Target, a thioesterase from Halorientalis (possibly just one domain of it): MANDLPEGAPVMLRMSVEREHGYLSWLGVQMEDIAYGDAELTIPFDERFTDREAEPPTVHDGIVTTLIEQTTELAIRTTMPDPVNDRVDLLSTTVNFLEDAAHDLEATATVVDSGDGSAVAEATVESRDPQGTPVTVATGQGVFRTD

Starting design, a 67-residue minibinder: SVPTPKPLPLDDPDVGFDEKLAKKIMTMPSYNIYGKKNYLFRKKGKQYILVVDKDGNKELFEVIKEN

In silico complex, binder last:
């Protein structure tokens, strides 16, 4: 739960992601929730993030990938002794693209393994298709160095 | 849910932010986030964040807890 983290860490992680990162701030990333080993981030839909040649326009895969990388990092940070300052450096990302997204992106991530200087989290990205039907856009994982 | 940082003007009357308070806050431990120092502090039962960039420009936020 967010209340199980060191005092101050949740709001500082929110400051980091939503305001001070820059690139994530430009994407409009919002931190919806965190708990020990879990994170939820969203990106509101914006035509700037779409393949404008697609009909109807859908969100670029690179945006989805970024969201997976950041949500998995955040999930891992919630398990660190100092979530804001401890090292969590990306080593690799795997993404399975399943469906196109035509609405807000919602990502959830969960830590699946950690130890010996590394950690792994998995994530799922949800959205809606052009008809408004809920879809799973992608699944993936991030592997991070934590020492 | 996660606490929300709400921007405040530097002259917010409840904080009473001035140069003396700023110097006192800046002696506290900070979070260094992308080259800016973030100081979490309490005053009169409320929680605040002072952000100081590399040029010394300051921003003030109130931490809003849901509940």

The site is mostly a helical stretch of the target, from Gly8 to His21, with Glu7, Met31, Val84 and Asn85 around it. Target Val11, Met12 and Met15 form a hydrophobic patch, bordered by charged Arg14, Arg19 and Glu20. The binder covers it with several strands and its N-terminal tail.

All structures and binding effects here are model predictions, so experiments might tell a different story. Each variant mutates the binder and is compared with the reference, meaning the best design so far.

Lys23Glu with Ile33Met is predicted to be helpful. Binder position 23 is in a helix and has no steady target contact with either side chain. At strand position 33, Ile touches target Met12, Ser16, Glu20 and Val84, and Met keeps all but Glu20. A flexible, unbranched side chain may fit this surface more comfortably, though the contacts show no obvious gain and the mutations aren't tested separately. Both go into the reference.

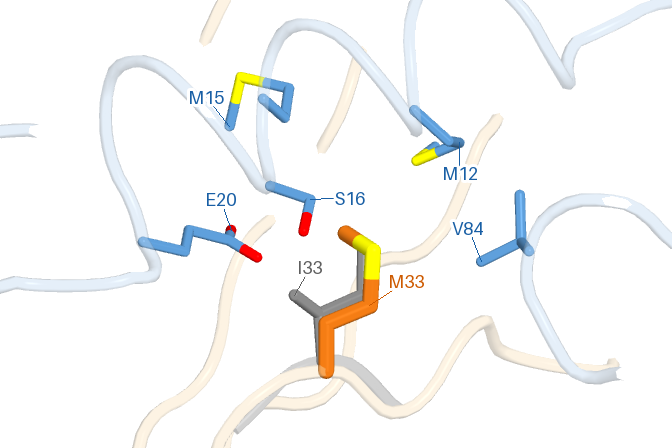
Ile33Met near target Met12, Met15, Ser16, Glu20 and Val84, with the old side chain gray, the new one orange and target residues blue. Dashes in these pictures mark polar contacts in a single prediction; the text goes by what most predictions agree on, which may be fewer bonds.

With Pro5Val, computed binding goes down sharply. The proline, in the binder's first strand, lies against target Val11, Arg14 and Met15, while valine shifts to Met15 and Arg19. Hydrogen bonds from binder Thr4 to target Arg14 and binder Asn38 to target Glu20 also disappear, and new contacts elsewhere don't compensate. Proline's ring restricts the backbone, so it probably helps hold this segment in position.

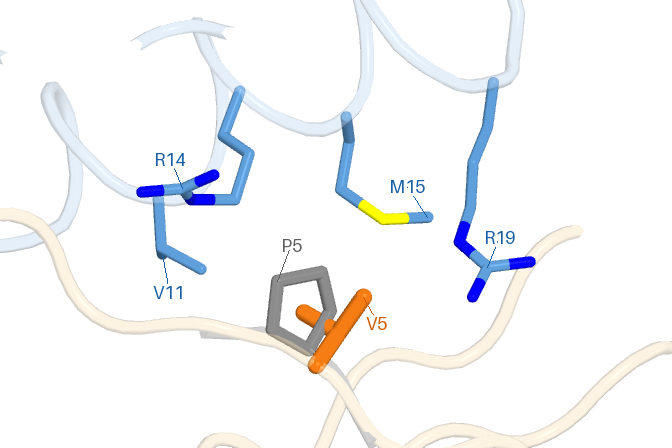
Pro5Val beside target Val11, Arg14, Met15 and Arg19.

Asn38Leu scores above the reference. On the binder's third strand, Asn touches target Met12 and hydrogen-bonds to Glu20. Leu gives up that bond but reaches both Met12 and Met15, and the backbone at binder Ser30 and Asn32 now bonds to target Asn85. Covering the methionines with a nonpolar side chain seems worth more than the lost polar contact. Leu38 is carried forward.

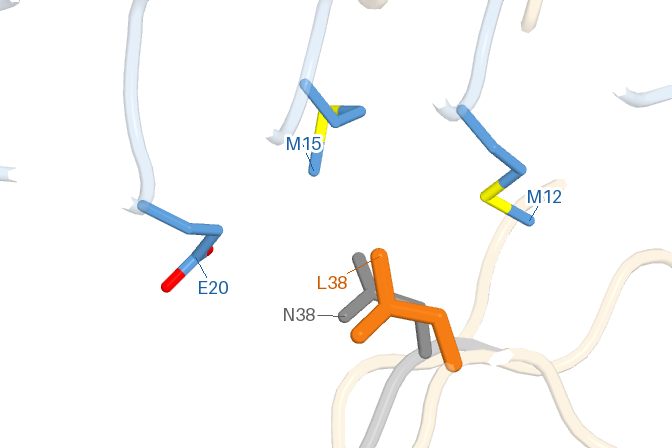
Asn38Leu with target Met12, Met15 and Glu20.

Tyr34Arg plus Leu38Phe is predicted to be very harmful. In a binder loop, Tyr34 rests against target Glu20 and His21. Arg keeps those contacts and adds hydrogen bonds to His21 and the Glu20 backbone, while Phe38 retains both methionines and also reaches Glu20. That sounds like progress, but the binder's backbone bonds to target Asn85 are lost. The new side chains may push the binder out of its seat, and either could be responsible.

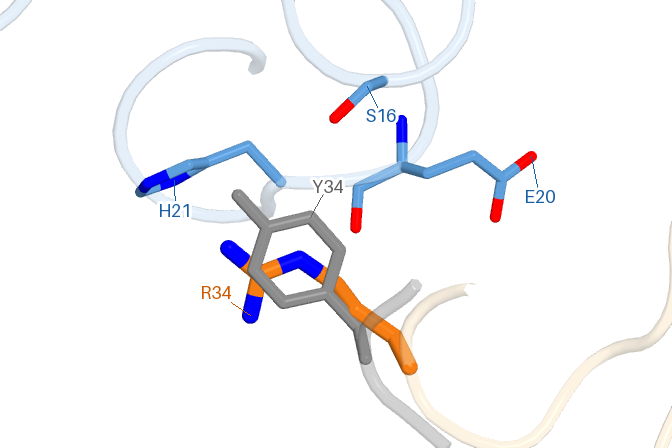
Tyr34Arg next to target Ser16, Glu20 and His21.

Ser1Phe with Leu40Phe scores far below the reference. Beforehand, the binder's terminal Ser1 only grazes target Ala2 and Glu32, and Leu40, on the third strand, grazes target Gly8 and Met12. Afterwards the model cannot place the binder reliably, so there are no new contacts to interpret. Light contact evidently doesn't guarantee room for an aromatic ring, although this pair can't tell us which position objects.

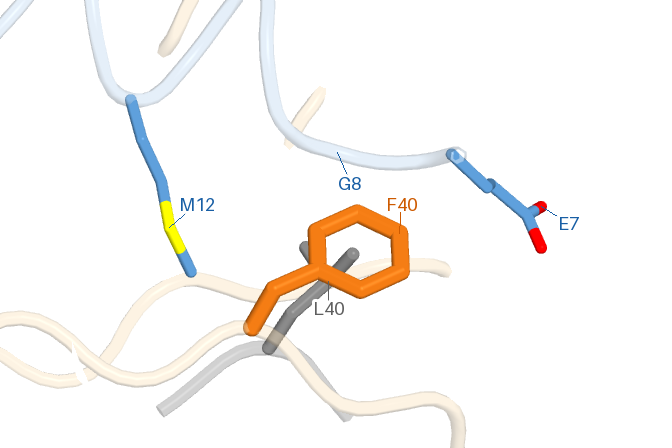
Leu40Phe near target Glu7, Gly8 and Met12.

Ser30Glu is predicted to be harmless, with no real gain either. This binder loop residue hydrogen-bonds to target Asn85 through its backbone, which Glu does just as Ser did. The side chain seems to matter little, and Ser stays.

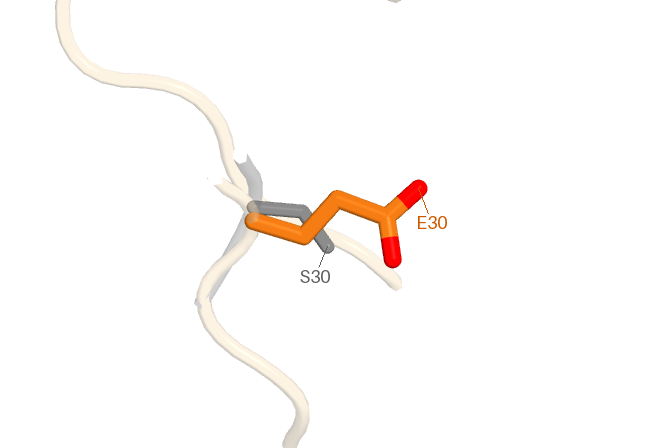
Ser30Glu, with no target residue close enough to be drawn.

Computed binding goes down with Leu38Val. Valine still touches target Met12 but no longer Met15, and the backbone bond from binder Ser30 to target Asn85 goes too. Binder Met33 picks up Met15 without rescuing the result. Being hydrophobic apparently isn't enough at position 38, where leucine's extra length lets it span both methionines.

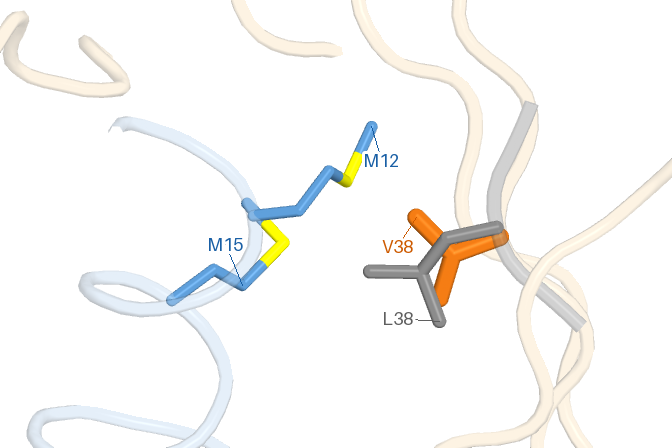
Leu38Val against target Met12 and Met15.

Pro3Asp together with Val63Trp brings a large drop in computed binding. In the binder's tail, Asp3 keeps the proline's contact with target Val11 but loses its backbone hydrogen bond to Arg14. On the fifth strand, Trp63 extends beyond Val11 to target Glu7 and Gly8. Binder Lys65 gains a salt bridge to Glu7, while binder Ser30 lets go of target Asn85. A loosened tail, a charge beside Val11 or the tryptophan's bulk could each explain the drop.

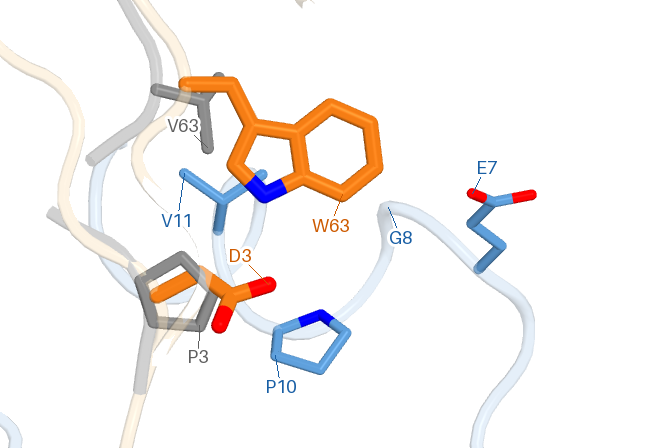
Pro3Asp and Val63Trp around target Glu7, Gly8, Pro10 and Val11.

Tyr39Arg with Glu59Lys is predicted to be strongly harmful. Binder strand position 39 only brushes target Met12, whether Tyr or Arg. Glu59, on the fifth strand, forms a salt bridge with target Arg19 but also sits near the like charge of Glu20. Lys gives up that bridge and finds no steady partner, and binder Lys36 loses touch with target Glu20. The unreplaced bridge may contribute, but so might a disturbance of the binder's own sheet by Arg39.

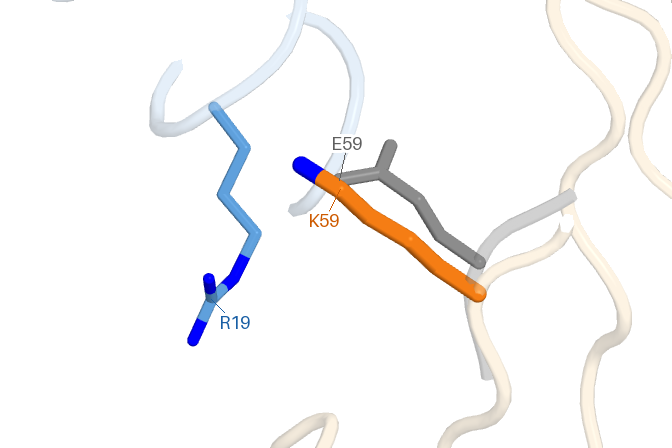
Glu59Lys beside target Arg19.

Val2Ile plus Ile49Val scores about level with the reference. In the binder's tail, Ile2 keeps valine's contacts with target Pro10, Arg14, Met31 and Asp33, including the backbone bond to Arg14. On the fourth strand, shortening residue 49 drops target Val11 and Met15, leaving Met12. Either both changes are tolerated or their effects cancel, and neither is kept.

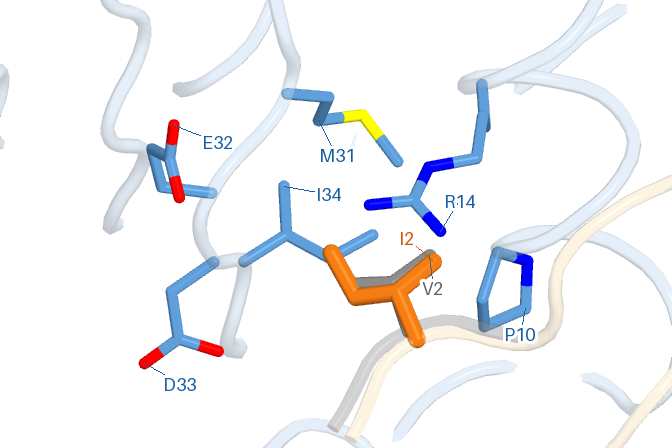
Val2Ile among target Pro10, Arg14, Met31, Glu32, Asp33 and Ile34.

Ser1Gly leaves computed binding essentially unchanged. The serine at the binder's tip has only glancing contact with target Ala2 and Glu32, and glycine has no steady contact at all. There was probably little to lose, and the reference stands.

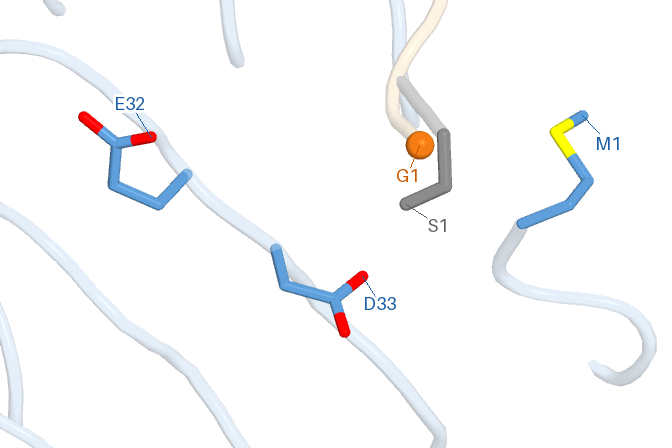
Ser1Gly near target Met1, Glu32 and Asp33.

For Met33Asp with Tyr34Asp, computed binding falls a long way. Binder Met33 had been lying against target Met12, Ser16 and Glu20, and binder Tyr34 against Glu20 and His21. With the aspartates, no trustworthy bound arrangement emerges. A likely reason is that two large side chains give way to short, negative ones right beside the target's own negative Glu20.

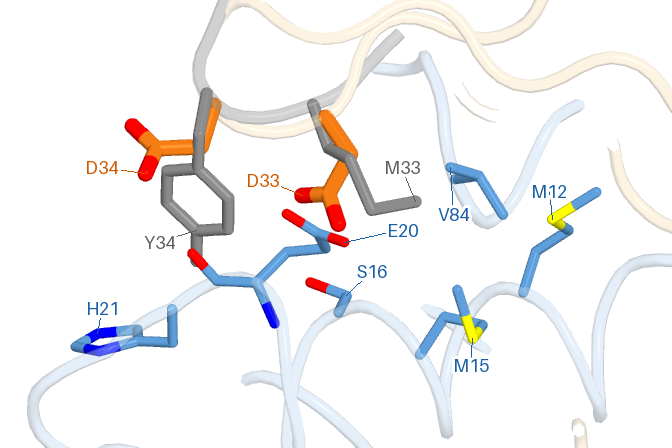
Met33Asp and Tyr34Asp laid onto the earlier design's pose, with target Met12, Met15, Ser16, Glu20, His21 and Val84.

Tyr34Glu combined with Gln47Phe lands far below the reference. Glu34 hardly reaches target Glu20 and His21, where the tyrosine sat snugly. On the fourth strand, Phe47 touches target Glu7 but cannot hydrogen-bond to it as Gln did, and binder Arg42 loses its salt bridge to that same glutamate. Both of the target's acidic spots seem to get less suitable partners, so the blame can't be divided.

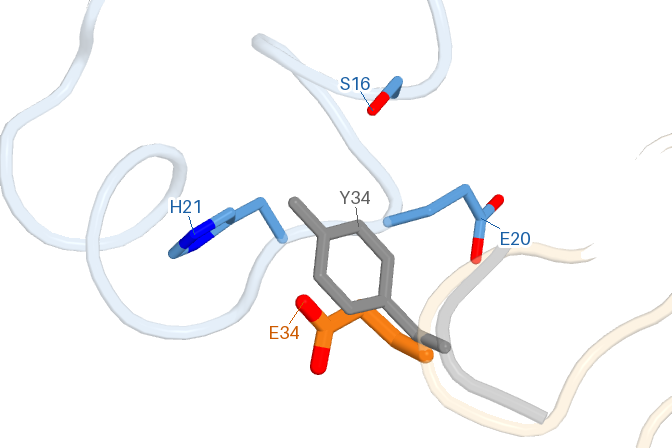
Tyr34Glu facing target Ser16, Glu20 and His21.

Phe61Trp with Glu66Ile is predicted to do a lot of harm. On the binder's fifth strand, Trp61 touches target Met15 and Arg19 just as Phe did, and position 66, near the C-terminus, has no steady target contact before or after. The contacts don't explain this one.

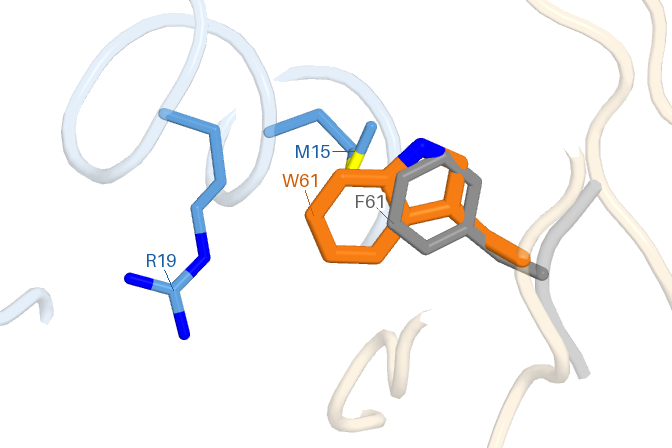
Phe61Trp against target Met15 and Arg19.

Leu40Phe on its own scores below the reference. The ring presses against target Glu7, Gly8 and Met12, where leucine made only light contact with the last two, and binder Pro3 loses target Val11. Extra bulk here may shift the binder enough to disturb its tail. The penalty is smaller than in combination with Ser1Phe, which suggests that mutation added to the earlier damage.

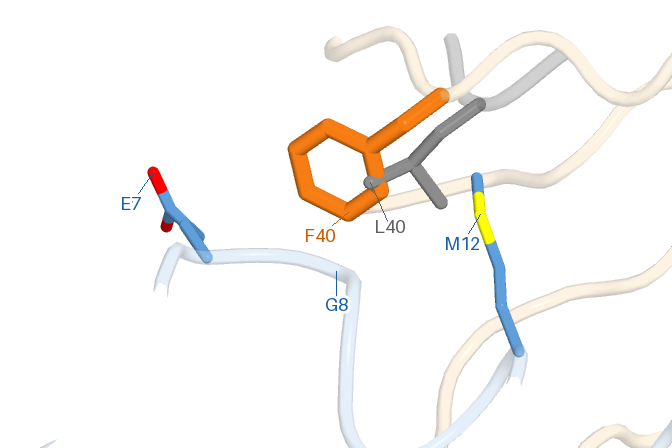
Leu40Phe alongside target Glu7, Gly8 and Met12.

With Glu59Arg, computed binding goes up. The binder trades its salt bridge to target Arg19 for one to Glu20, turning a nearby like charge into a partner. Binder Tyr34 also gains a hydrogen bond to target Ser16, and binder Lys36 one to the Glu20 backbone, though binder Met33 leaves target Met12. Lys59, tried alongside Tyr39Arg, made no such bridge, so arginine's longer reach and broad guanidinium group may matter as well as its charge. Arg59 joins the reference.

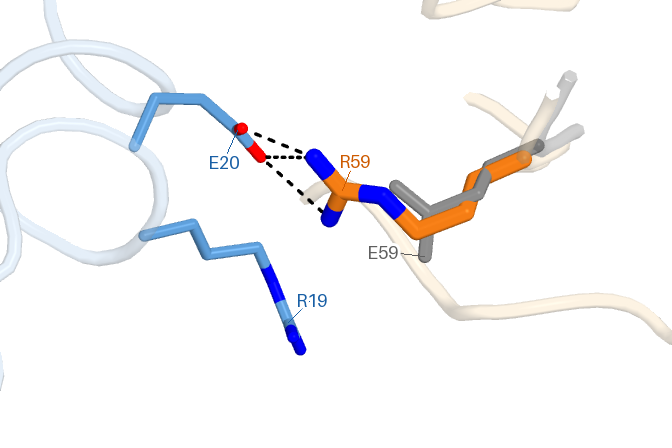
Glu59Arg with target Arg19 and Glu20.

Pro5Thr plus Tyr34Phe sends computed binding far down. Phe34 still lies against target Ser16, Glu20 and His21 but lacks the hydroxyl to bond with Ser16. Thr5 keeps target Met15 and gains hydrogen bonds to Arg19, but leaves Arg14, and binder Thr4 loses its hydrogen bond to that arginine. The shift resembles the one with Pro5Val, so the missing proline is a reasonable suspect, although the hydroxyl may count too.

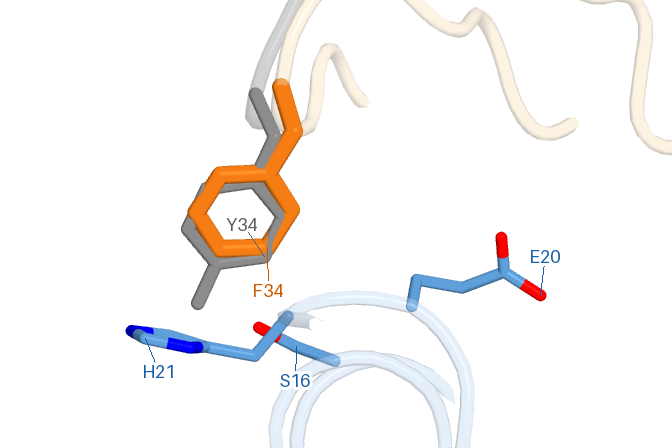
Tyr34Phe beside target Ser16, Glu20 and His21.

Leu38Asn, which restores the starting residue, is predicted to be very harmful. Asn keeps target Met12 but loses Met15, and its original hydrogen bond to Glu20 doesn't return. Binder Lys36 also loses its close contact with target Glu20. Together with Asn38Leu and Leu38Val, this supports the idea that position 38 needs a nonpolar side chain long enough to reach Met15.

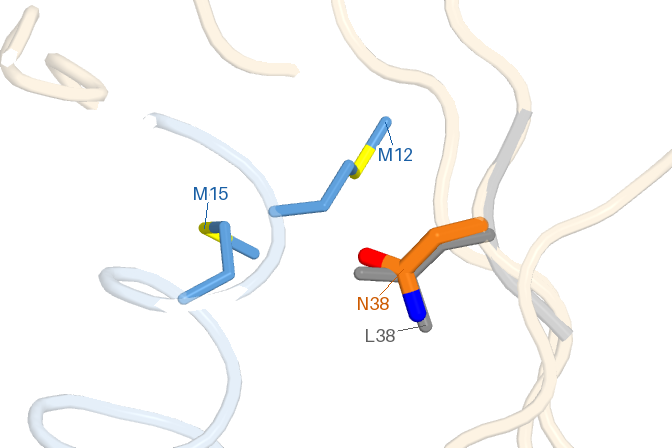
Leu38Asn against target Met12 and Met15.

The best design overall carries Lys23Glu, Ile33Met, Asn38Leu and Glu59Arg. Its computed binding is far above the starting design's, and the interface is modelled with confidence.

Final sequence: SVPTPKPLPLDDPDVGFDEKLAEKIMTMPSYNMYGKKLYLFRKKGKQYILVVDKDGNKRLFEVIKEN

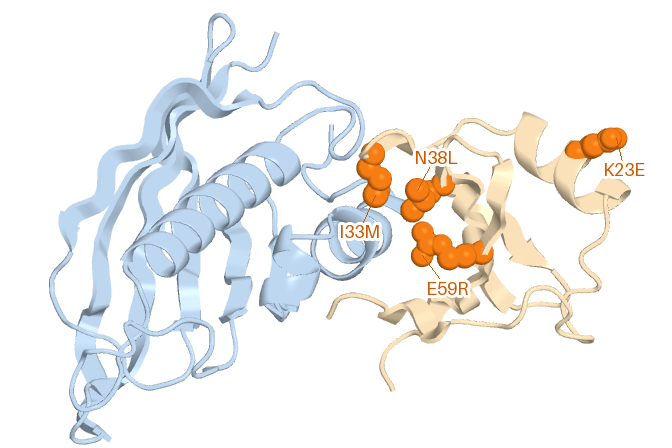
The whole final complex, with the target pale blue, the binder pale orange and side chains that differ from the start as orange spheres.

So what does this target want? The predictions favor well-fitted nonpolar cover over its Val11, Met12 and Met15, supplied by binder Leu38, Leu40, Ile49, Phe61 and Val63, with Tyr31 bridging to target Val84. Leucine at 38 has the clearest support. They also favor positive partners for the target's glutamates, with binder Arg59 and Lys36 at Glu20 and Arg42 at Glu7, and large uncharged residues, Met33 and Tyr34, over target Ser16 and Glu20. The binder's tail seems best left with Pro3 and Pro5, hydrogen-bonding to target Arg14 through residues 2 to 4, while the backbone at binder 30 and 32 holds target Asn85.

The same predictions argue against a shorter or polar residue at binder position 38, phenylalanine at 40 and replacing Pro5. Acids at 33 and 34 and tryptophans at 61 or 63 also look risky, though they were only tried in pairs of mutations. There is some freedom at binder positions 1 and 30, but extra contacts elsewhere are no guarantee of better predicted binding, especially when existing ones are displaced.